Minibinder substitutions against a carboxypeptidase regulatory-like domain

This site offers a binder few large side chains to grip. It lies on a carboxypeptidase regulatory-like domain-containing protein from Alcaligenaceae and is rich in glycine and alanine, so much of its surface is backbone, interrupted by hydrophobic patches and charged residues. The problem is to cover that surface closely while satisfying its polar groups. All structures and outcomes here are computed, and no affinity has been measured.

Target sequence: MLKTRTRNHALSKAAASLCLVIGALASTAAWAQLPPTQTQNGVEYVSGGIGKEESDAFKAAQSQYPLALTFASQAQGSPAVAYAGNVQVVVRDEHDANVLNVTSPGPLFLARLSPGKYKVFATYEGETQSKQITIASEGSVDIRFLWKRPASGAD

Starting binder: MKLTDKEYAEFVRSLLEEAKELADPKGPNILFEFPPIKEGYYKVTVEYRKGGKRVVRRYKIEVVN

The 65-residue binder lays its helix over the target's Ile50 and Gly51 and pairs its first strand with the backbone of target Tyr83 and Gly85. Each trial alters the binder and is compared with the parent sequence, the best design up to that point.

Trial 1. Phenylalanine goes in place of Leu16, a helix residue resting on target Asn86 and Pro105. With this substitution, the binder's predicted hold on the target loosens. The ring reaches the same partners, while binder Ile37 loses touch with target Lys52. A rigid aromatic probably fits this spot less comfortably than leucine.

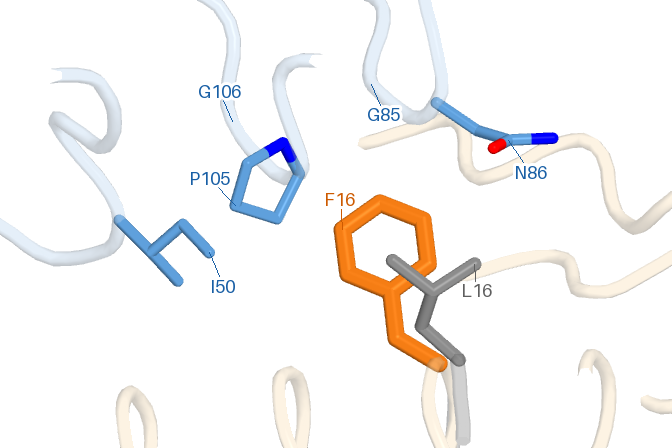
Phenylalanine in place of Leu16 near target Asn86 and Pro105, with the old side chain gray, the new one orange and the target blue. Throughout, dashed lines are the polar contacts of just the one model drawn; the text counts only contacts that most of the models share.

Trial 2. Tyrosine goes in place of Phe34, which pairs backbones with target Tyr83 and packs against it and Pro107. Introducing it leaves predicted binding about the same, and the parent sequence stays. Tyr34 hydrogen-bonds to the backbone of target Gly51, and the pose shifts so that binder Phe32 takes over the pairing with Tyr83. Gains and losses apparently balance.

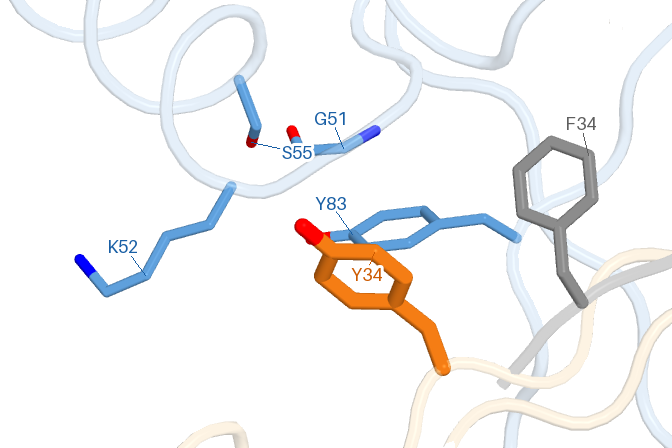
Tyrosine in place of Phe34 near target Gly51 and Tyr83, with the old binder laid onto the new pose.

Trial 3. Glutamate goes in place of Asp5, a helix residue that touches target Gly51 and Lys52 and hydrogen-bonds to the backbone of Lys52 and Glu53. Once it is introduced, the design becomes a weaker binder in the model. The pose moves, and of those bonds only the one to Lys52 survives. The shorter aspartate probably positions its carboxylate better, despite the like charge of Glu53 nearby.

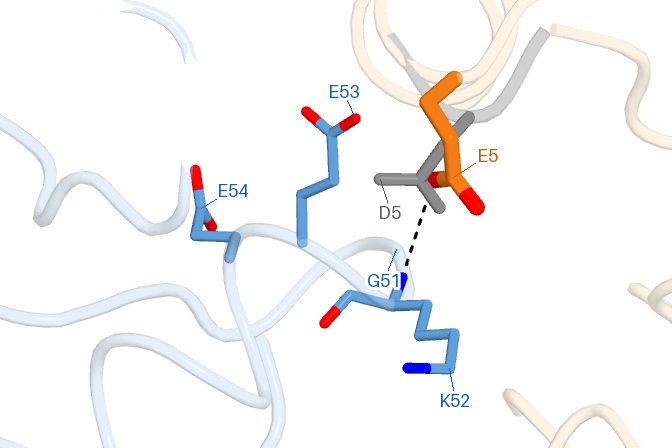
Glutamate in place of Asp5 beside target Gly51, Lys52 and Glu53.

Trial 4. Tryptophan goes in place of Phe32, which lies on target Gly85 and pairs with its backbone, and lysine in place of Arg58, which has no stable target contact. With both, the predicted association deteriorates sharply. No reliable pose emerges. Crowding of the strand pairing by the larger indole is plausible, but neither substitution is tested alone.

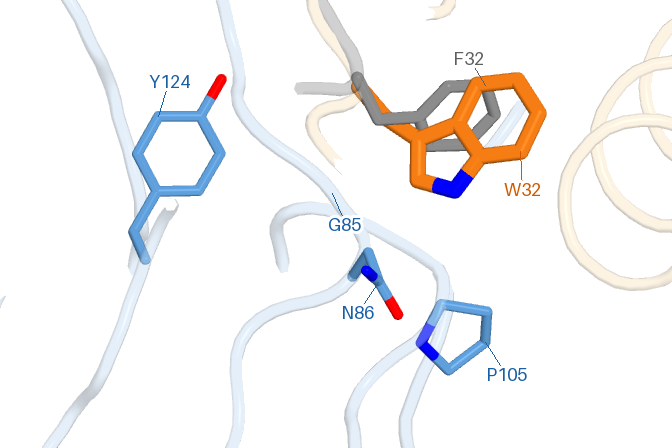
Tryptophan in place of Phe32 near target Gly85, Asn86, Pro105 and Tyr124.

Trial 5. Glutamate goes in place of Val12, which sits against target Ile50. Upon this substitution, the complex is predicted to form far less readily. The model cannot place the binder with confidence. A carboxylate here would likely shed its water against a hydrocarbon side chain that offers nothing in return.

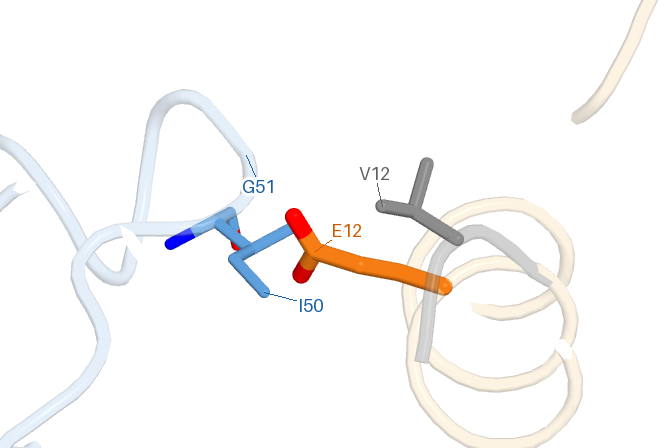
Glutamate in place of Val12 near target Ile50 and Gly51, with the variant laid onto the earlier pose.

Trial 6. Glutamate goes in place of Pro36, a first-strand residue that only grazes target Val81, Ala82 and Tyr83. With it, the computed hold on the target is essentially unchanged, and the parent sequence stays. Glu36 finds no lasting partner, which suggests a peripheral position where a charge can remain in water.

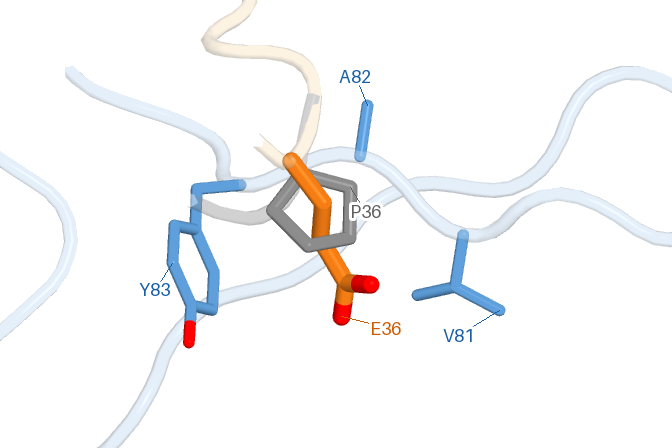
Glutamate in place of Pro36 near target Val81, Ala82 and Tyr83.

Trial 7. Tryptophan goes in place of Ala9, another helix residue touching target Ile50. Introducing it greatly lowers predicted binding. There is no dependable pose to inspect, but the helix probably approaches too closely here to admit an indole.

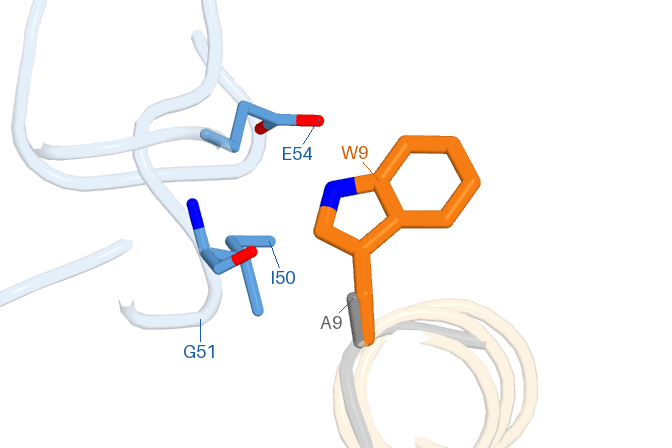
Tryptophan in place of Ala9 near target Ile50, Gly51 and Glu54, with the variant laid onto the earlier pose.

Trial 8. Arginine goes in place of Pro35, which brushes target Ala82 and Tyr83 from the first strand. Once it is introduced, the design becomes a tighter binder in the model, and it is the new parent sequence. Arg35 lies along target Ala80, Val81 and Ala82, while binder Pro36 settles on Tyr83 and Arg58 reaches target Ala154. With no salt bridge from Arg35, the gain may come from its long, flexible side chain covering these small residues, or from freeing the strand of a proline.

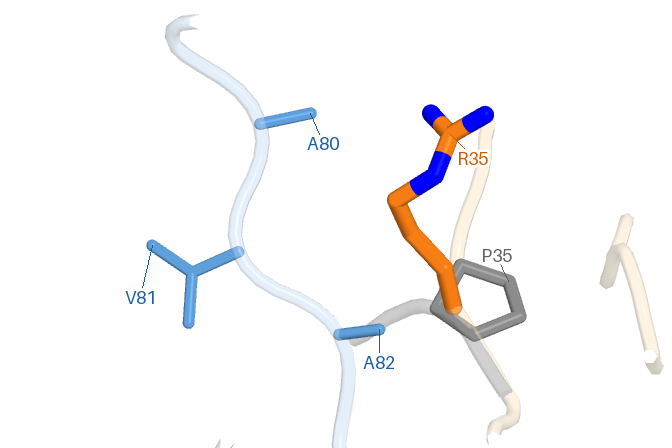
Arginine in place of Pro35 alongside target Ala80, Val81 and Ala82.

Trial 9. Glutamate goes in place of Lys43, a second-strand residue in marginal contact with target Ala154. With this charge reversal, the modelled association deteriorates. Glu43 makes no stable contact, and although binder Phe34 gains packing, Arg58 leaves Ala154 and Asn29 leaves target Glu125. Repulsion from the target's terminal Asp155 is one possible cause.

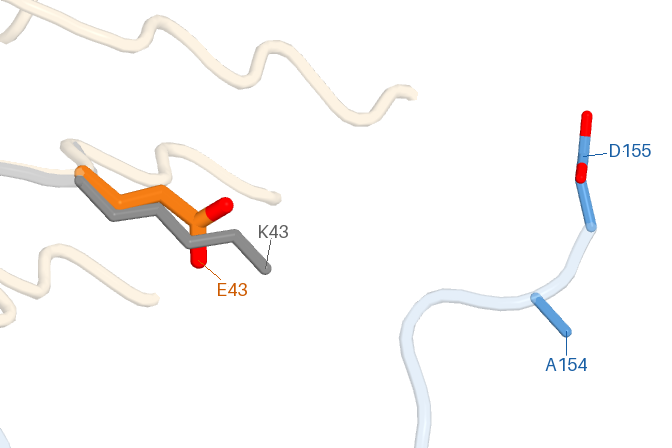
Glutamate in place of Lys43 near target Ala154 and Asp155.

Trial 10. Tyrosine again goes in place of Phe34, now next to Arg35, where the phenylalanine still contacts target Tyr83 and Pro107. Upon this substitution, the complex is predicted to form less readily. Tyr34 keeps those partners, adds target Ile50 and hydrogen-bonds to the backbone of Gly49, while binder Glu33 loses its packing on target Ser73. The new bond may not repay the cost of burying a hydroxyl.

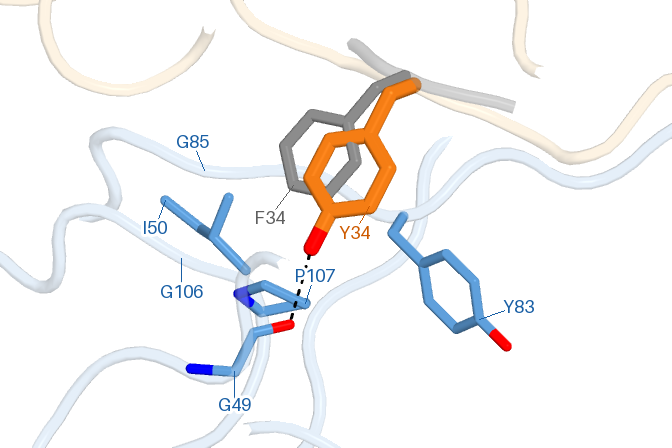
Tyrosine in place of Phe34 among target Gly49, Ile50, Tyr83 and Pro107.

Trial 11. Asparagine goes in place of Leu22 in the helix, and lysine in place of Gly27 in the following loop; neither original residue steadily touches the target. With the pair, the predicted hold tightens, and both enter the parent sequence. The new residues also stay off the interface, though binder Phe34 now reaches target Ile50 and Pro36 leaves Tyr83. An indirect effect on the helix and loop is possible, but the contacts do not explain the gain, and neither substitution can be credited alone.

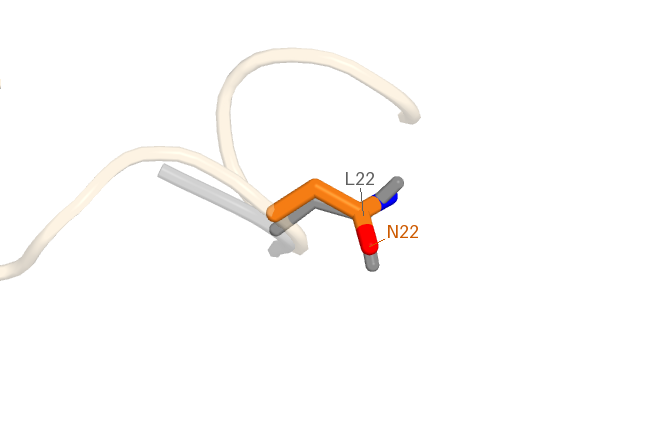
Asparagine in place of Leu22, with no target residue near enough to draw.

Trial 12. Tyrosine goes in place of Phe34 in this new setting, where the ring packs against target Ile50, Tyr83 and Pro107. Introducing it leaves predicted binding about level, so phenylalanine stays. Tyr34 bonds to the backbone of target Gly49 but gives up Ile50. Elsewhere, binder Ile30 gains a hydrogen bond to target Glu125, and Glu33 one to Tyr124. In each setting tyrosine finds a backbone partner, yet it seems at best to cover its cost.

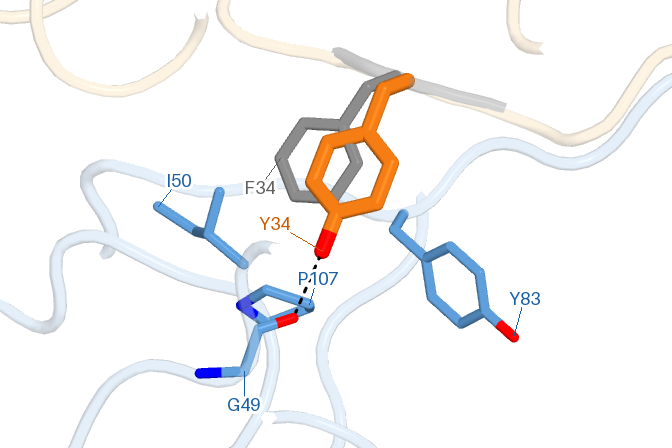
Tyrosine in place of Phe34 beside target Gly49, Ile50, Tyr83 and Pro107.

Trial 13. Phenylalanine goes in place of Tyr8, whose side chain lies on target Gly51. Once it is introduced, the design becomes a tighter binder in the model and takes over as the parent sequence. Phe8 keeps the Gly51 contact, so the ring seems sufficient, and dropping a hydroxyl with no target partner may ease burial. Binder Ile30 and Glu33 bond to target Glu125 and Tyr124, but they also do so in trial 12 without a net gain.

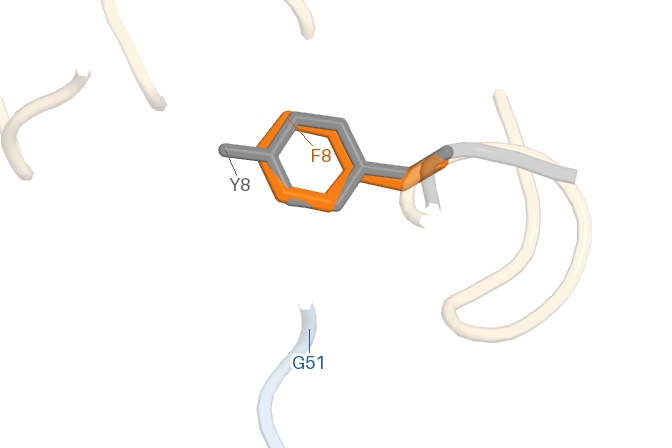
Phenylalanine in place of Tyr8 against target Gly51.

Trial 14. Arginine goes in place of Lys20, a helix residue that just reaches target Asn86. With it, the predicted association holds steady, and the parent sequence stays. Arg20 hydrogen-bonds to Asn86, but at the edge of the interface such a bond probably does little more than replace one to water.

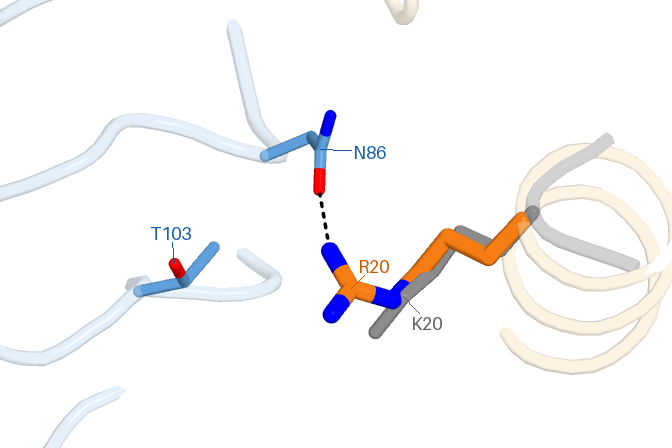
Arginine in place of Lys20 near target Asn86 and Thr103.

Trial 15. Methionine goes in place of Leu16, which contacts target Asn86 and Pro105, and phenylalanine in place of Arg35, which covers target Ala80 through Ala82. Upon these substitutions, the complex is predicted to form far less readily. Phe35 retains the arginine's partners, while Met16 loses Asn86. Binder Phe32 leaves target Ile50, and the bonds from Ile30 to Glu125 and Glu33 to Tyr124 disappear. The helix may seat less well, but the loss cannot be assigned to either substitution.

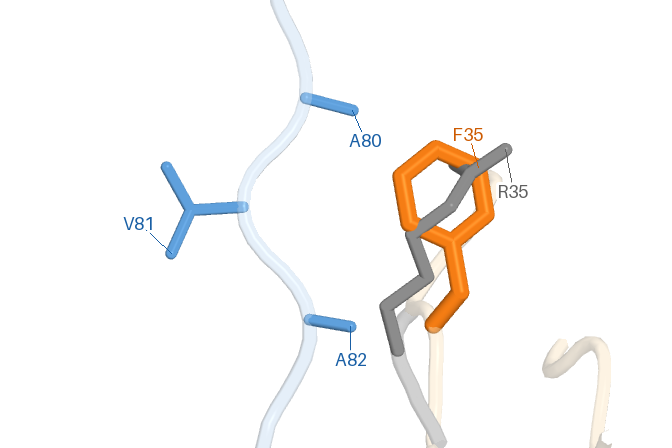
Phenylalanine in place of Arg35 near target Ala80, Val81 and Ala82, with the old binder laid onto the new pose.

Trial 16. Isoleucine goes in place of Val12, against target Ile50. With this added methylene, the predicted hold loosens. Ile12 still touches Ile50, but binder Phe32 no longer does, and Ile30 and Glu33 lose their bonds to target Glu125 and Tyr124. Together with trial 5, this suggests a snug nonpolar space sensitive to both size and charge.

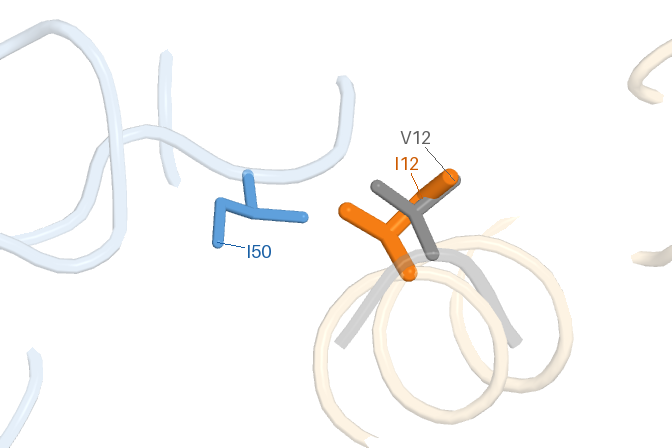
Isoleucine in place of Val12 against target Ile50.

Trial 17. Asparagine goes in place of Leu31, a first-strand residue that packs against target Glu125 and Arg149 and bonds to Glu125 through its backbone. Introducing it greatly lowers predicted binding. Asn31 hydrogen-bonds to target Tyr124 but loses Arg149 and the bond to Glu125, and binder Glu33 loses its packing on Ser73 and Tyr124. Leucine probably covers the hydrocarbon stems of the charged residues in a way that a small amide cannot.

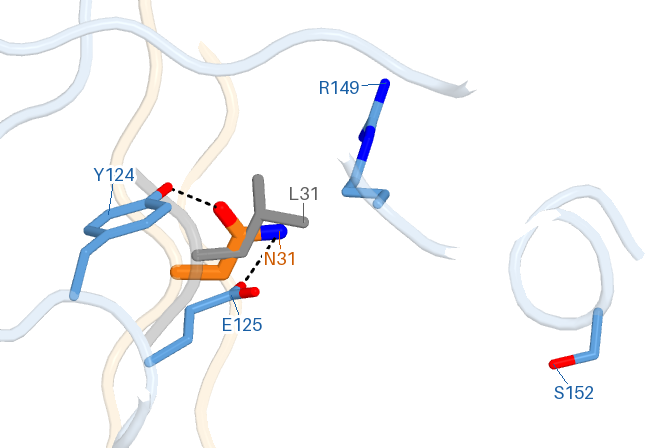
Asparagine in place of Leu31 among target Tyr124, Glu125, Arg149 and Ser152.

The best design is that of trial 13, carrying Phe8, Asn22, Lys27 and Arg35. It has a confidently modelled interface and is predicted to bind far better than the starting binder.

Final binder: MKLTDKEFAEFVRSLLEEAKENADPKKPNILFEFRPIKEGYYKVTVEYRKGGKRVVRRYKIEVVN

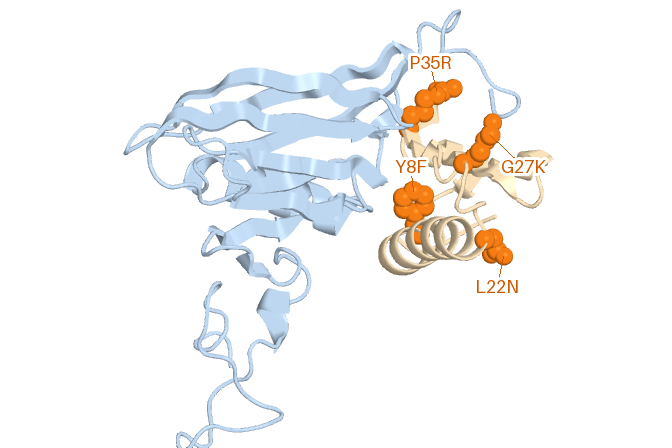
The final complex, with the target pale blue, the binder pale orange and side chains that differ from the start as orange spheres.

The predictions favor a helix fitted closely over target Ile50 and Gly51, with a small side chain at binder position 9, valine at 12 and phenylalanine at 8. They prefer short Asp5 for bonding to the backbone of target Lys52 and Glu53, and Leu16 against Asn86 and Pro105. Binder Arg13 forms a salt bridge with target Glu54, though it is never varied.

On the first strand, they favor Phe32 and Phe34 pairing with target Gly85 and Tyr83, Leu31 against Glu125 and Arg149, and arginine over proline at 35, along Ala80 through Ala82. Binder Glu33, also untested, bonds to target Ser73, Tyr124 and Arg149, while the other strands contact the target's tail around Ala154. Asn22 and Lys27 are supported only as a pair, and positions 20 and 36 tolerate the substitutions tried.

The predictions argue against extra bulk at binder positions 9, 12 and 16, an acid at 12 or 43, and a small polar residue at 31. An added hydrogen bond, as from Tyr34 or Arg20, is not by itself enough to improve predicted binding at this site.